# A nanobody interface with a Brevibacillus DUF1871 family protein

A helical phenylalanine, flanked by two methionines, marked the nanobody's site on the DUF1871 family protein from Brevibacillus. Tyrosines and a glutamate lay nearby. All structures and binding effects described here were computed, not measured.

Target sequence: MNGAMKKRYSQDLKHIRMLMNDWDPMGFIEMGAPEDEYDSYSIKVVSLLHSSTGNSELKGYLEDYLSGLFVNPSSIPVDKFINKVLVWFKDR

Starting nanobody: QVQLQESGGGLVQPGGSLRLSCAASGSILEDYTNGWYRQDPGKGRELVALIRTDDTANYAGSVKGRFTISRDNAKNTVYLEMSSLKPEDTAVYYCNAEDHDDGVPGDFFWGQGTQVTVSS

Folding the sequences together gives this model.
Amino acid sequence: MNGAMKKRYSQDLKHIRMLMNDWDPMGFIEMGAPEDEYDSYSIKVVSLLHSSTGNSELKGYLEDYLSGLFVNPSSIPVDKFINKVLVWFKDR
Amino acid sequence: QVQLQESGGGLVQPGGSLRLSCAASGSILEDYTNGWYRQDPGKGRELVALIRTDDTANYAGSVKGRFTISRDNAKNTVYLEMSSLKPEDTAVYYCNAEDHDDGVPGDFFWGQGTQVTVSS
Repeated sequence: MNGAMKKRYSQDLKHIRMLMNDWDPMGFIEMGAPEDEYDSYSIKVVSLLHSSTGNSELKGYLEDYLSGLFVNPSSIPVDKFINKVLVWFKDR
Repeated sequence: QVQLQESGGGLVQPGGSLRLSCAASGSILEDYTNGWYRQDPGKGRELVALIRTDDTANYAGSVKGRFTISRDNAKNTVYLEMSSLKPEDTAVYYCNAEDHDDGVPGDFFWGQGTQVTVSS
């Protein structure tokens, strides 16, 4: 990974961390967990953003990943978070 | 695969106590962040207690001082000791394990839940 790609990855991770912590789907941040508690999930989201060519499938990949995290008995909605991520990613 | 099974729920009177257990198989809970959540019908899950891999515990304000989360690594089990129970503590209680492997996507693992009912 060259320096420009590494810098872009770090900037994207910083932004996804912010969006993930604002969403706080498990209540970790509200309860006082560290800001990096969701980082393993944020890293995966960034990976999906960077590796998914042909944007028509990207939303589906994000939906599959995030919805799979909160299986039975989960109904945590992911659509608002995903939409925020996709809107930001297009404009960055 | 981690499988989680909650037990210890039941009907108690206000002011009573219960101990919930969450036994794990398929993996060692010691390496996970563990939590207890509760859910009223038609509502989202509320995190009530969290214990991290370094054994730091956090509690929701509504249960602080009344609930204690602990982990027994030899038994691969997480506990929730509940005291001074109130009718508003009535819910299905779920235990959770979160895989905290940096740089590799983690999963949340959930149990099937155990009902706690606090009623006179």

Numbering was sequential along each chain, without an antibody scheme. Initially, binder L47, L50, E98 and F108 surrounded target F28, while framework Y37 and W110 met target M26. A script chose the binder replacements, and each candidate was built on and compared with the best design so far, the baseline.

## 1. G106->I

G106, in CDR3, only grazed target S40, Y41 and L69. With isoleucine there, the candidate was predicted to bind more weakly and was discarded. No reliable complex emerged, but the loop may have needed glycine's small size or flexibility.

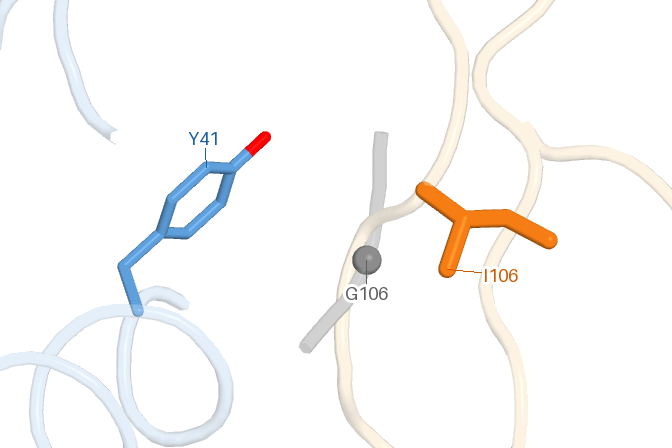
G106->I near target Y41, with the old side chain gray, the new one orange and target residues blue. Each close-up shows one of several predicted models, with close polar atoms joined by dashes; the discussion ignores those that don't recur across predictions.

## 2. H100->K and F108->N

In CDR3, H100 lay against target E37 and hydrogen-bonded to its backbone, while F108 contacted target M26, F28, Y41, L69 and F70. Weaker binding was predicted for the pair, so the baseline stood. The candidate could not be placed with confidence. Removing a broadly packed aromatic ring was a plausible cause.

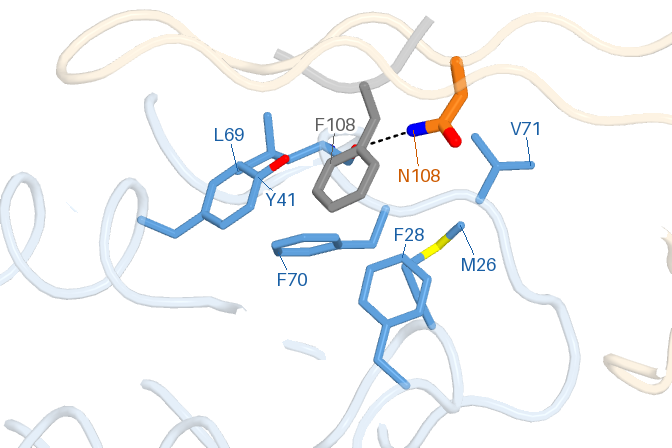
F108->N among target M26, F28, Y41, L69 and F70.

## 3. H100->K

Here only the histidine touching target E37 was replaced. The candidate was predicted to bind more tightly and became the baseline. Lysine preserved the backbone hydrogen bond and added a salt bridge to E37, probably benefiting from a more dependable positive charge than histidine's. This implicated F108->N in the preceding loss.

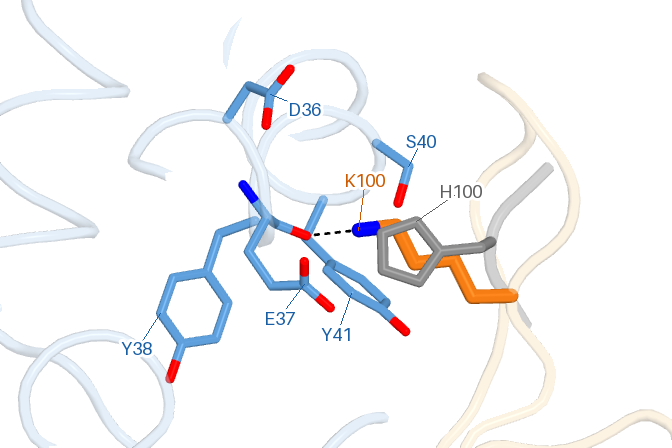
H100->K beside target D36, E37 and S40.

## 4. R52->Y

In the new baseline, R52 of CDR2 also formed a salt bridge with target E37. Tyrosine gave tighter predicted binding and was kept. It scarcely reached E37, and binder P105 lost contact with target S40, so the contacts did not explain the gain.

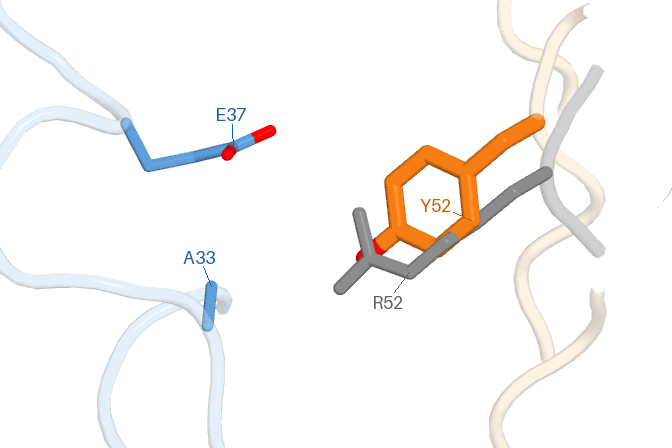
R52->Y near target A33 and E37.

## 5. D99->N and D101->Y

Neither CDR3 aspartate had a consistent partner on the target. This candidate was predicted to bind far more weakly and was dropped. The new residues also lacked steady contacts, although packing changed elsewhere, with binder F108 leaving target L69. An indirect effect on loop shape was possible.

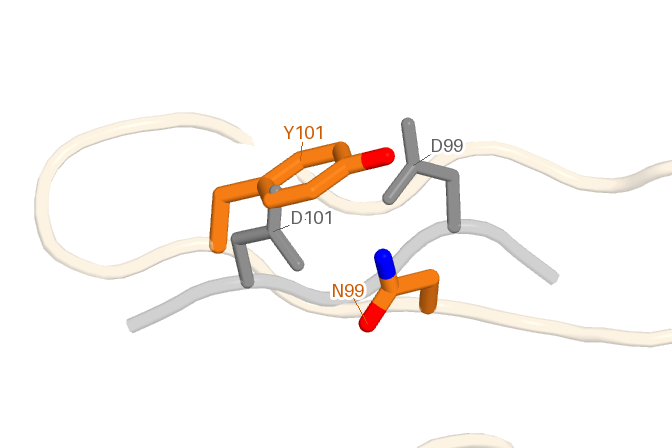
D99->N and D101->Y, with no target residue close enough to draw.

## 6. E98->F

E98, in CDR3, rested against target F28 and Y41 and hydrogen-bonded to the latter, close to the like charge of target E37. The prediction was for weaker binding, and glutamate stayed. Phenylalanine contacted all three residues, but the nanobody shifted: its K100 lost the bond to the E37 backbone, and its F108 left target M26. These losses may have outweighed the relief of charge repulsion.

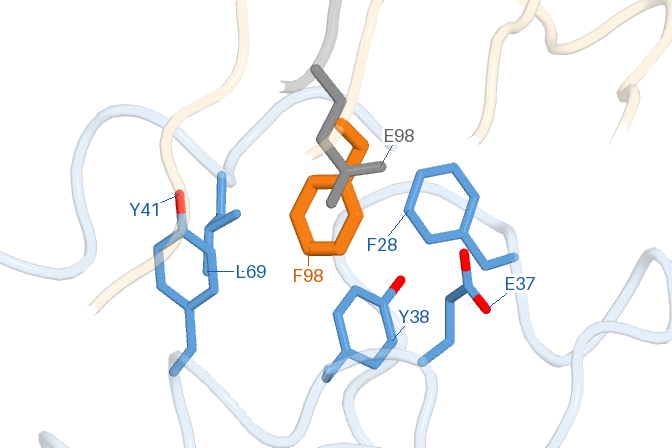
E98->F among target F28, E37 and Y41.

## 7. D99->N

D99, which made no steady target contact, was now replaced alone. The candidate was predicted to bind far more weakly, leaving the baseline unchanged. No dependable pose was obtained. Because asparagine has a similar shape but no charge, the charge may have supported this version of CDR3.

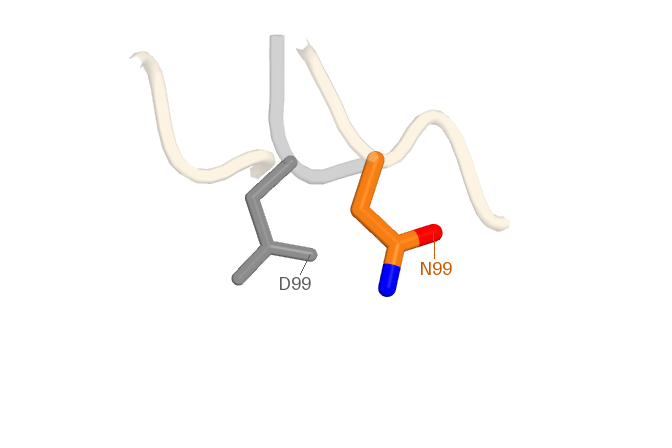
D99->N, with no target residue within drawing range.

## 8. E98->F, G103->V and F108->N

Within CDR3, E98 and F108 both touched target F28 and Y41, whereas G103 had no regular partner. Together the replacements weakened predicted binding, and none was kept. In a shifted pose, F98 reached target M26, F28, Y38, Y41 and F70, largely assuming the role of F108. N108 hydrogen-bonded to the backbone of target L69, and V103 met target S40 and Y65. These contacts offered no clear cause for the loss.

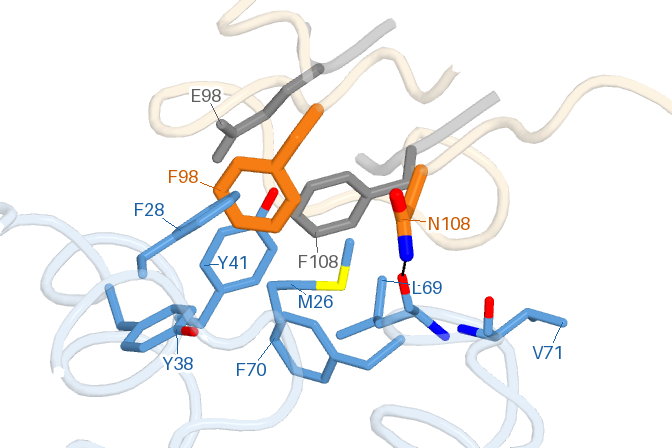
E98->F and F108->N with target M26, F28, Y38, Y41 and F70.

## 9. E98->F, V104->D and F108->N

The two replacements facing target F28 and Y41 were combined with one at V104, a CDR3 residue that brushed target S40. This candidate was predicted to bind more tightly, and all three were carried forward.

The pose shifted, setting F98 against target M26, F28, Y38 and Y41. N108 touched M26, the D104 backbone hydrogen-bonded to Y41, and binder T33 and Y52 gained hydrogen bonds to target E37 and A33, respectively. The advantage over candidate 8 could have come from adding D104, retaining G103, or both.

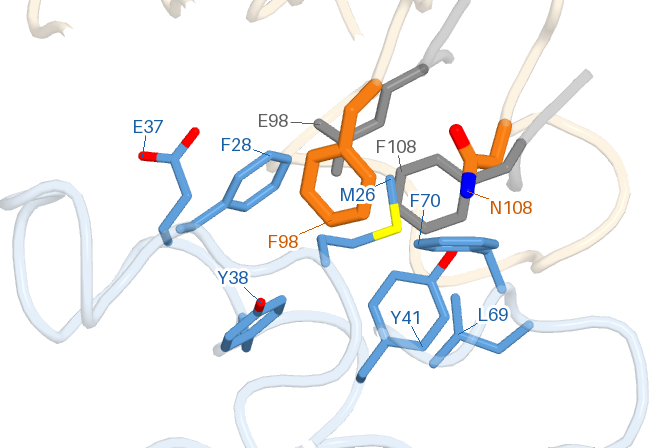
E98->F and F108->N with target M26, F28, E37, Y38 and Y41.

## 10. L50->V, F98->R and D104->Y

L50 of CDR2 touched target F28 and M31, F98 occupied the aromatic patch, and D104 bonded to target Y41. Much weaker binding was predicted, and the baseline was retained. R98 formed a salt bridge with target E37 but lacked the M26 and Y38 contacts. V50 no longer reached M31, and Y104 lost the Y41 bond. Reduced packing probably contributed, although no replacement was isolated.

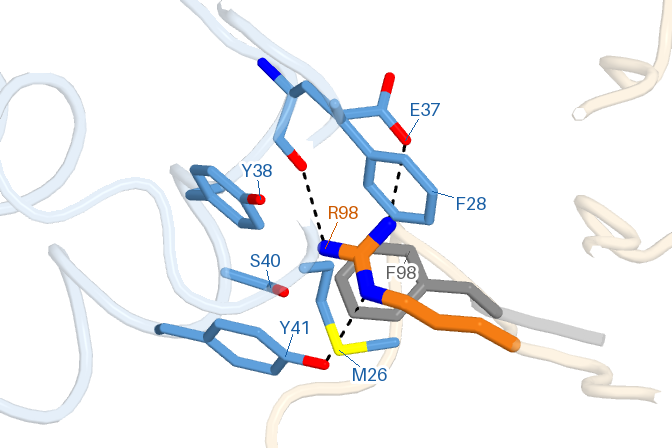
F98->R among target M26, F28, E37, Y38 and Y41.

## 11. L50->E, D104->T and P105->N

L50 lay on target F28 and M31, D104 bonded to target Y41, and its CDR3 neighbor P105 contacted target Y41, Y65, G68 and L69. The candidate was predicted to bind far more weakly and was set aside. Its placement was uncertain. A charge facing nonpolar residues or an altered loop conformation could have been responsible.

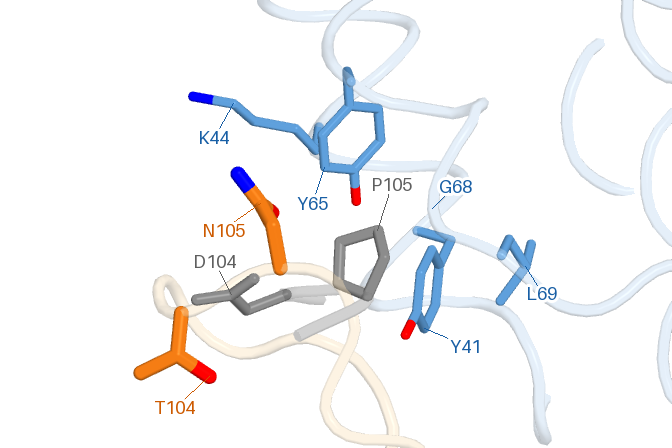
P105->N and D104->T, laid onto the baseline pose, near target Y41, Y65, G68 and L69.

## 12. G103->V

By now, the G103 backbone hydrogen-bonded to target S40 and Y65. Valine alone made predicted binding much weaker, so glycine remained. V103 leaned on target S40 and K44 and bonded to Y61 instead, while binder Y52 and F98 lost contacts. The branched side chain probably disturbed a closely fitted turn.

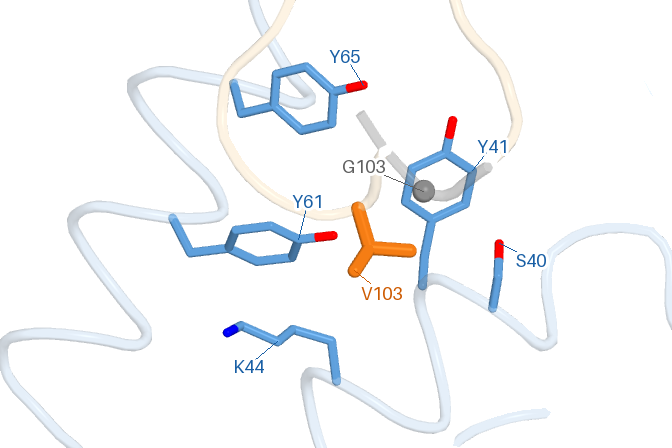
G103->V near target S40, K44, Y61 and Y65.

## 13. N108->V

N108 of CDR3 sat against target M26. The valine candidate was predicted to bind far more weakly and was not kept. V108 only skimmed M26, a modest change that did not account for so large an effect.

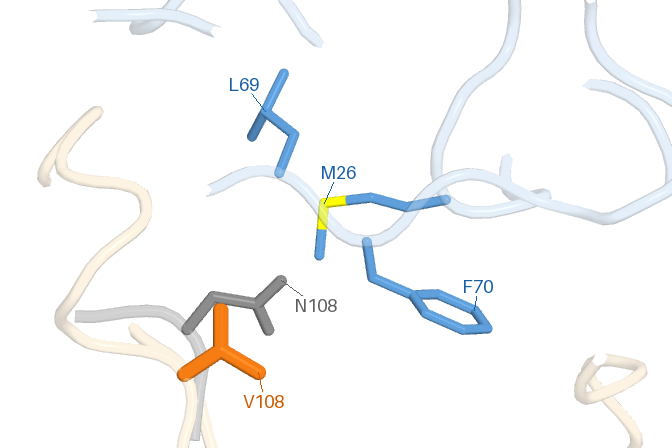
N108->V beside target M26, L69 and F70.

## 14. L50->S, P105->I and N108->Y

L50 contacted target F28 and M31, P105 covered the surface around target Y65, and N108 met target M26. The candidate was predicted to bind about as tightly as the baseline, which stayed. S50 lost M31, I105 preserved proline's partners, and Y108 lay against target L69 and F70, hydrogen-bonding to the G68 and F70 backbones. Gains and losses may have cancelled.

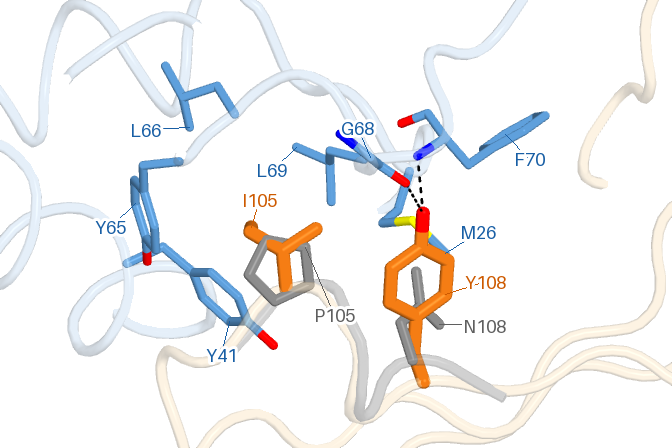
P105->I and N108->Y with target Y41, Y65, G68, L69 and F70.

## 15. D55->G and D99->N

D55, in CDR2, had no stable target contact, and D99 only brushed target S40. Tighter binding was predicted, and both replacements entered the baseline. G55 still had no steady partner, N99 grazed target S40 and Y41, and binder N108 lost its packing against target M26, leaving the gain unexplained. Given candidate 7, either the remodelled CDR3 now accommodated asparagine or G55 outweighed its cost.

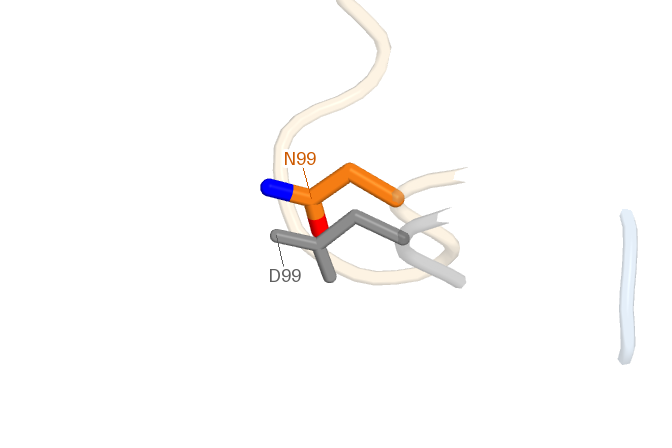
D99->N, with no target residue near enough to show.

## 16. D102->L, G103->V and D107->N

In CDR3, D102 lightly touched target S40, G103 bonded to target S40 and Y65, and D107 had no consistent partner. This candidate was predicted to bind more weakly and was discarded. The L102 backbone and N107 gained hydrogen bonds to the target, but V103 lost glycine's, and binder F98 left target M26 and Y38. Valine was a likely contributor, given candidate 12.

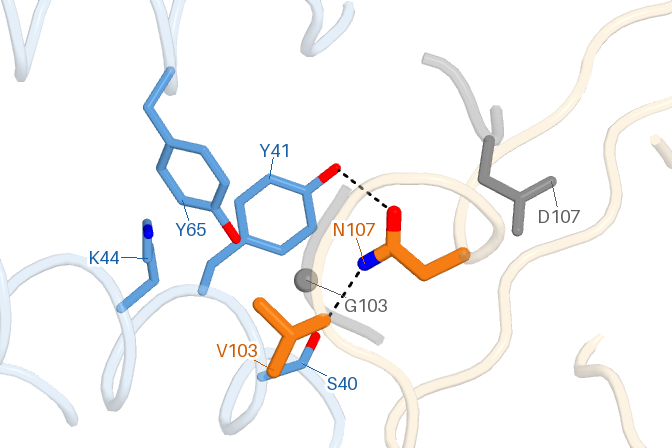
G103->V and D107->N near target S40, Y41, K44 and Y65.

## The resulting design and the target's preferences

Candidate 15 was the best overall and was predicted to bind far more tightly than the starting nanobody, with a confidently modelled interface. It carried R52->Y, D55->G, E98->F, D99->N, H100->K, V104->D and F108->N.

Final sequence: QVQLQESGGGLVQPGGSLRLSCAASGSILEDYTNGWYRQDPGKGRELVALIYTDGTANYAGSVKGRFTISRDNAKNTVYLEMSSLKPEDTAVYYCNAFNKDDGDPGDNFWGQGTQVTVSS

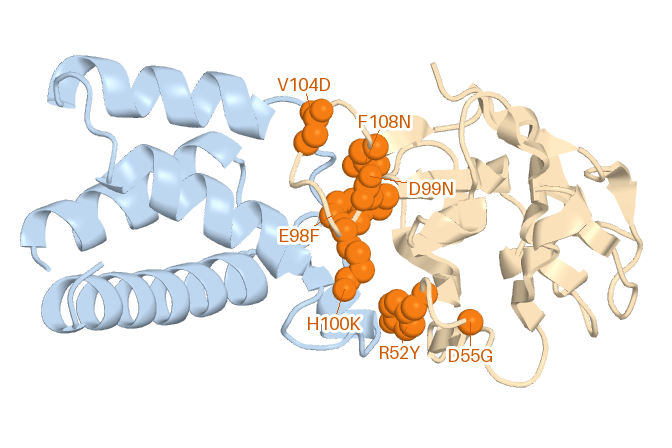
The final complex, with the target pale blue, the binder pale orange and side chains that differ from the start as orange spheres.

The predictions favored nonpolar cover around target F28, supplied by binder L47, L50 and F98, with framework Y37, R45 and W110 engaging target M26 or F70. Phenylalanine at binder position 98 was favored only alongside D104 and N108. At the polar edge, the models preferred lysine at binder position 100 near target E37, which also accepted a hydrogen bond from binder T33. Tyrosine suited position 52, ending up against target A33 and P34.

Along target S40, Y41 and Y65, the predictions favored backbone hydrogen bonds from binder G103 and D104, followed by a nonpolar residue such as P105. They argued against valine at binder positions 103 and 108, isoleucine at 106 and, less certainly, charges at 50 or arginine at 98. Replacements at 98, 99 and 108 fared differently in different company, so they were best judged with the rest of the design.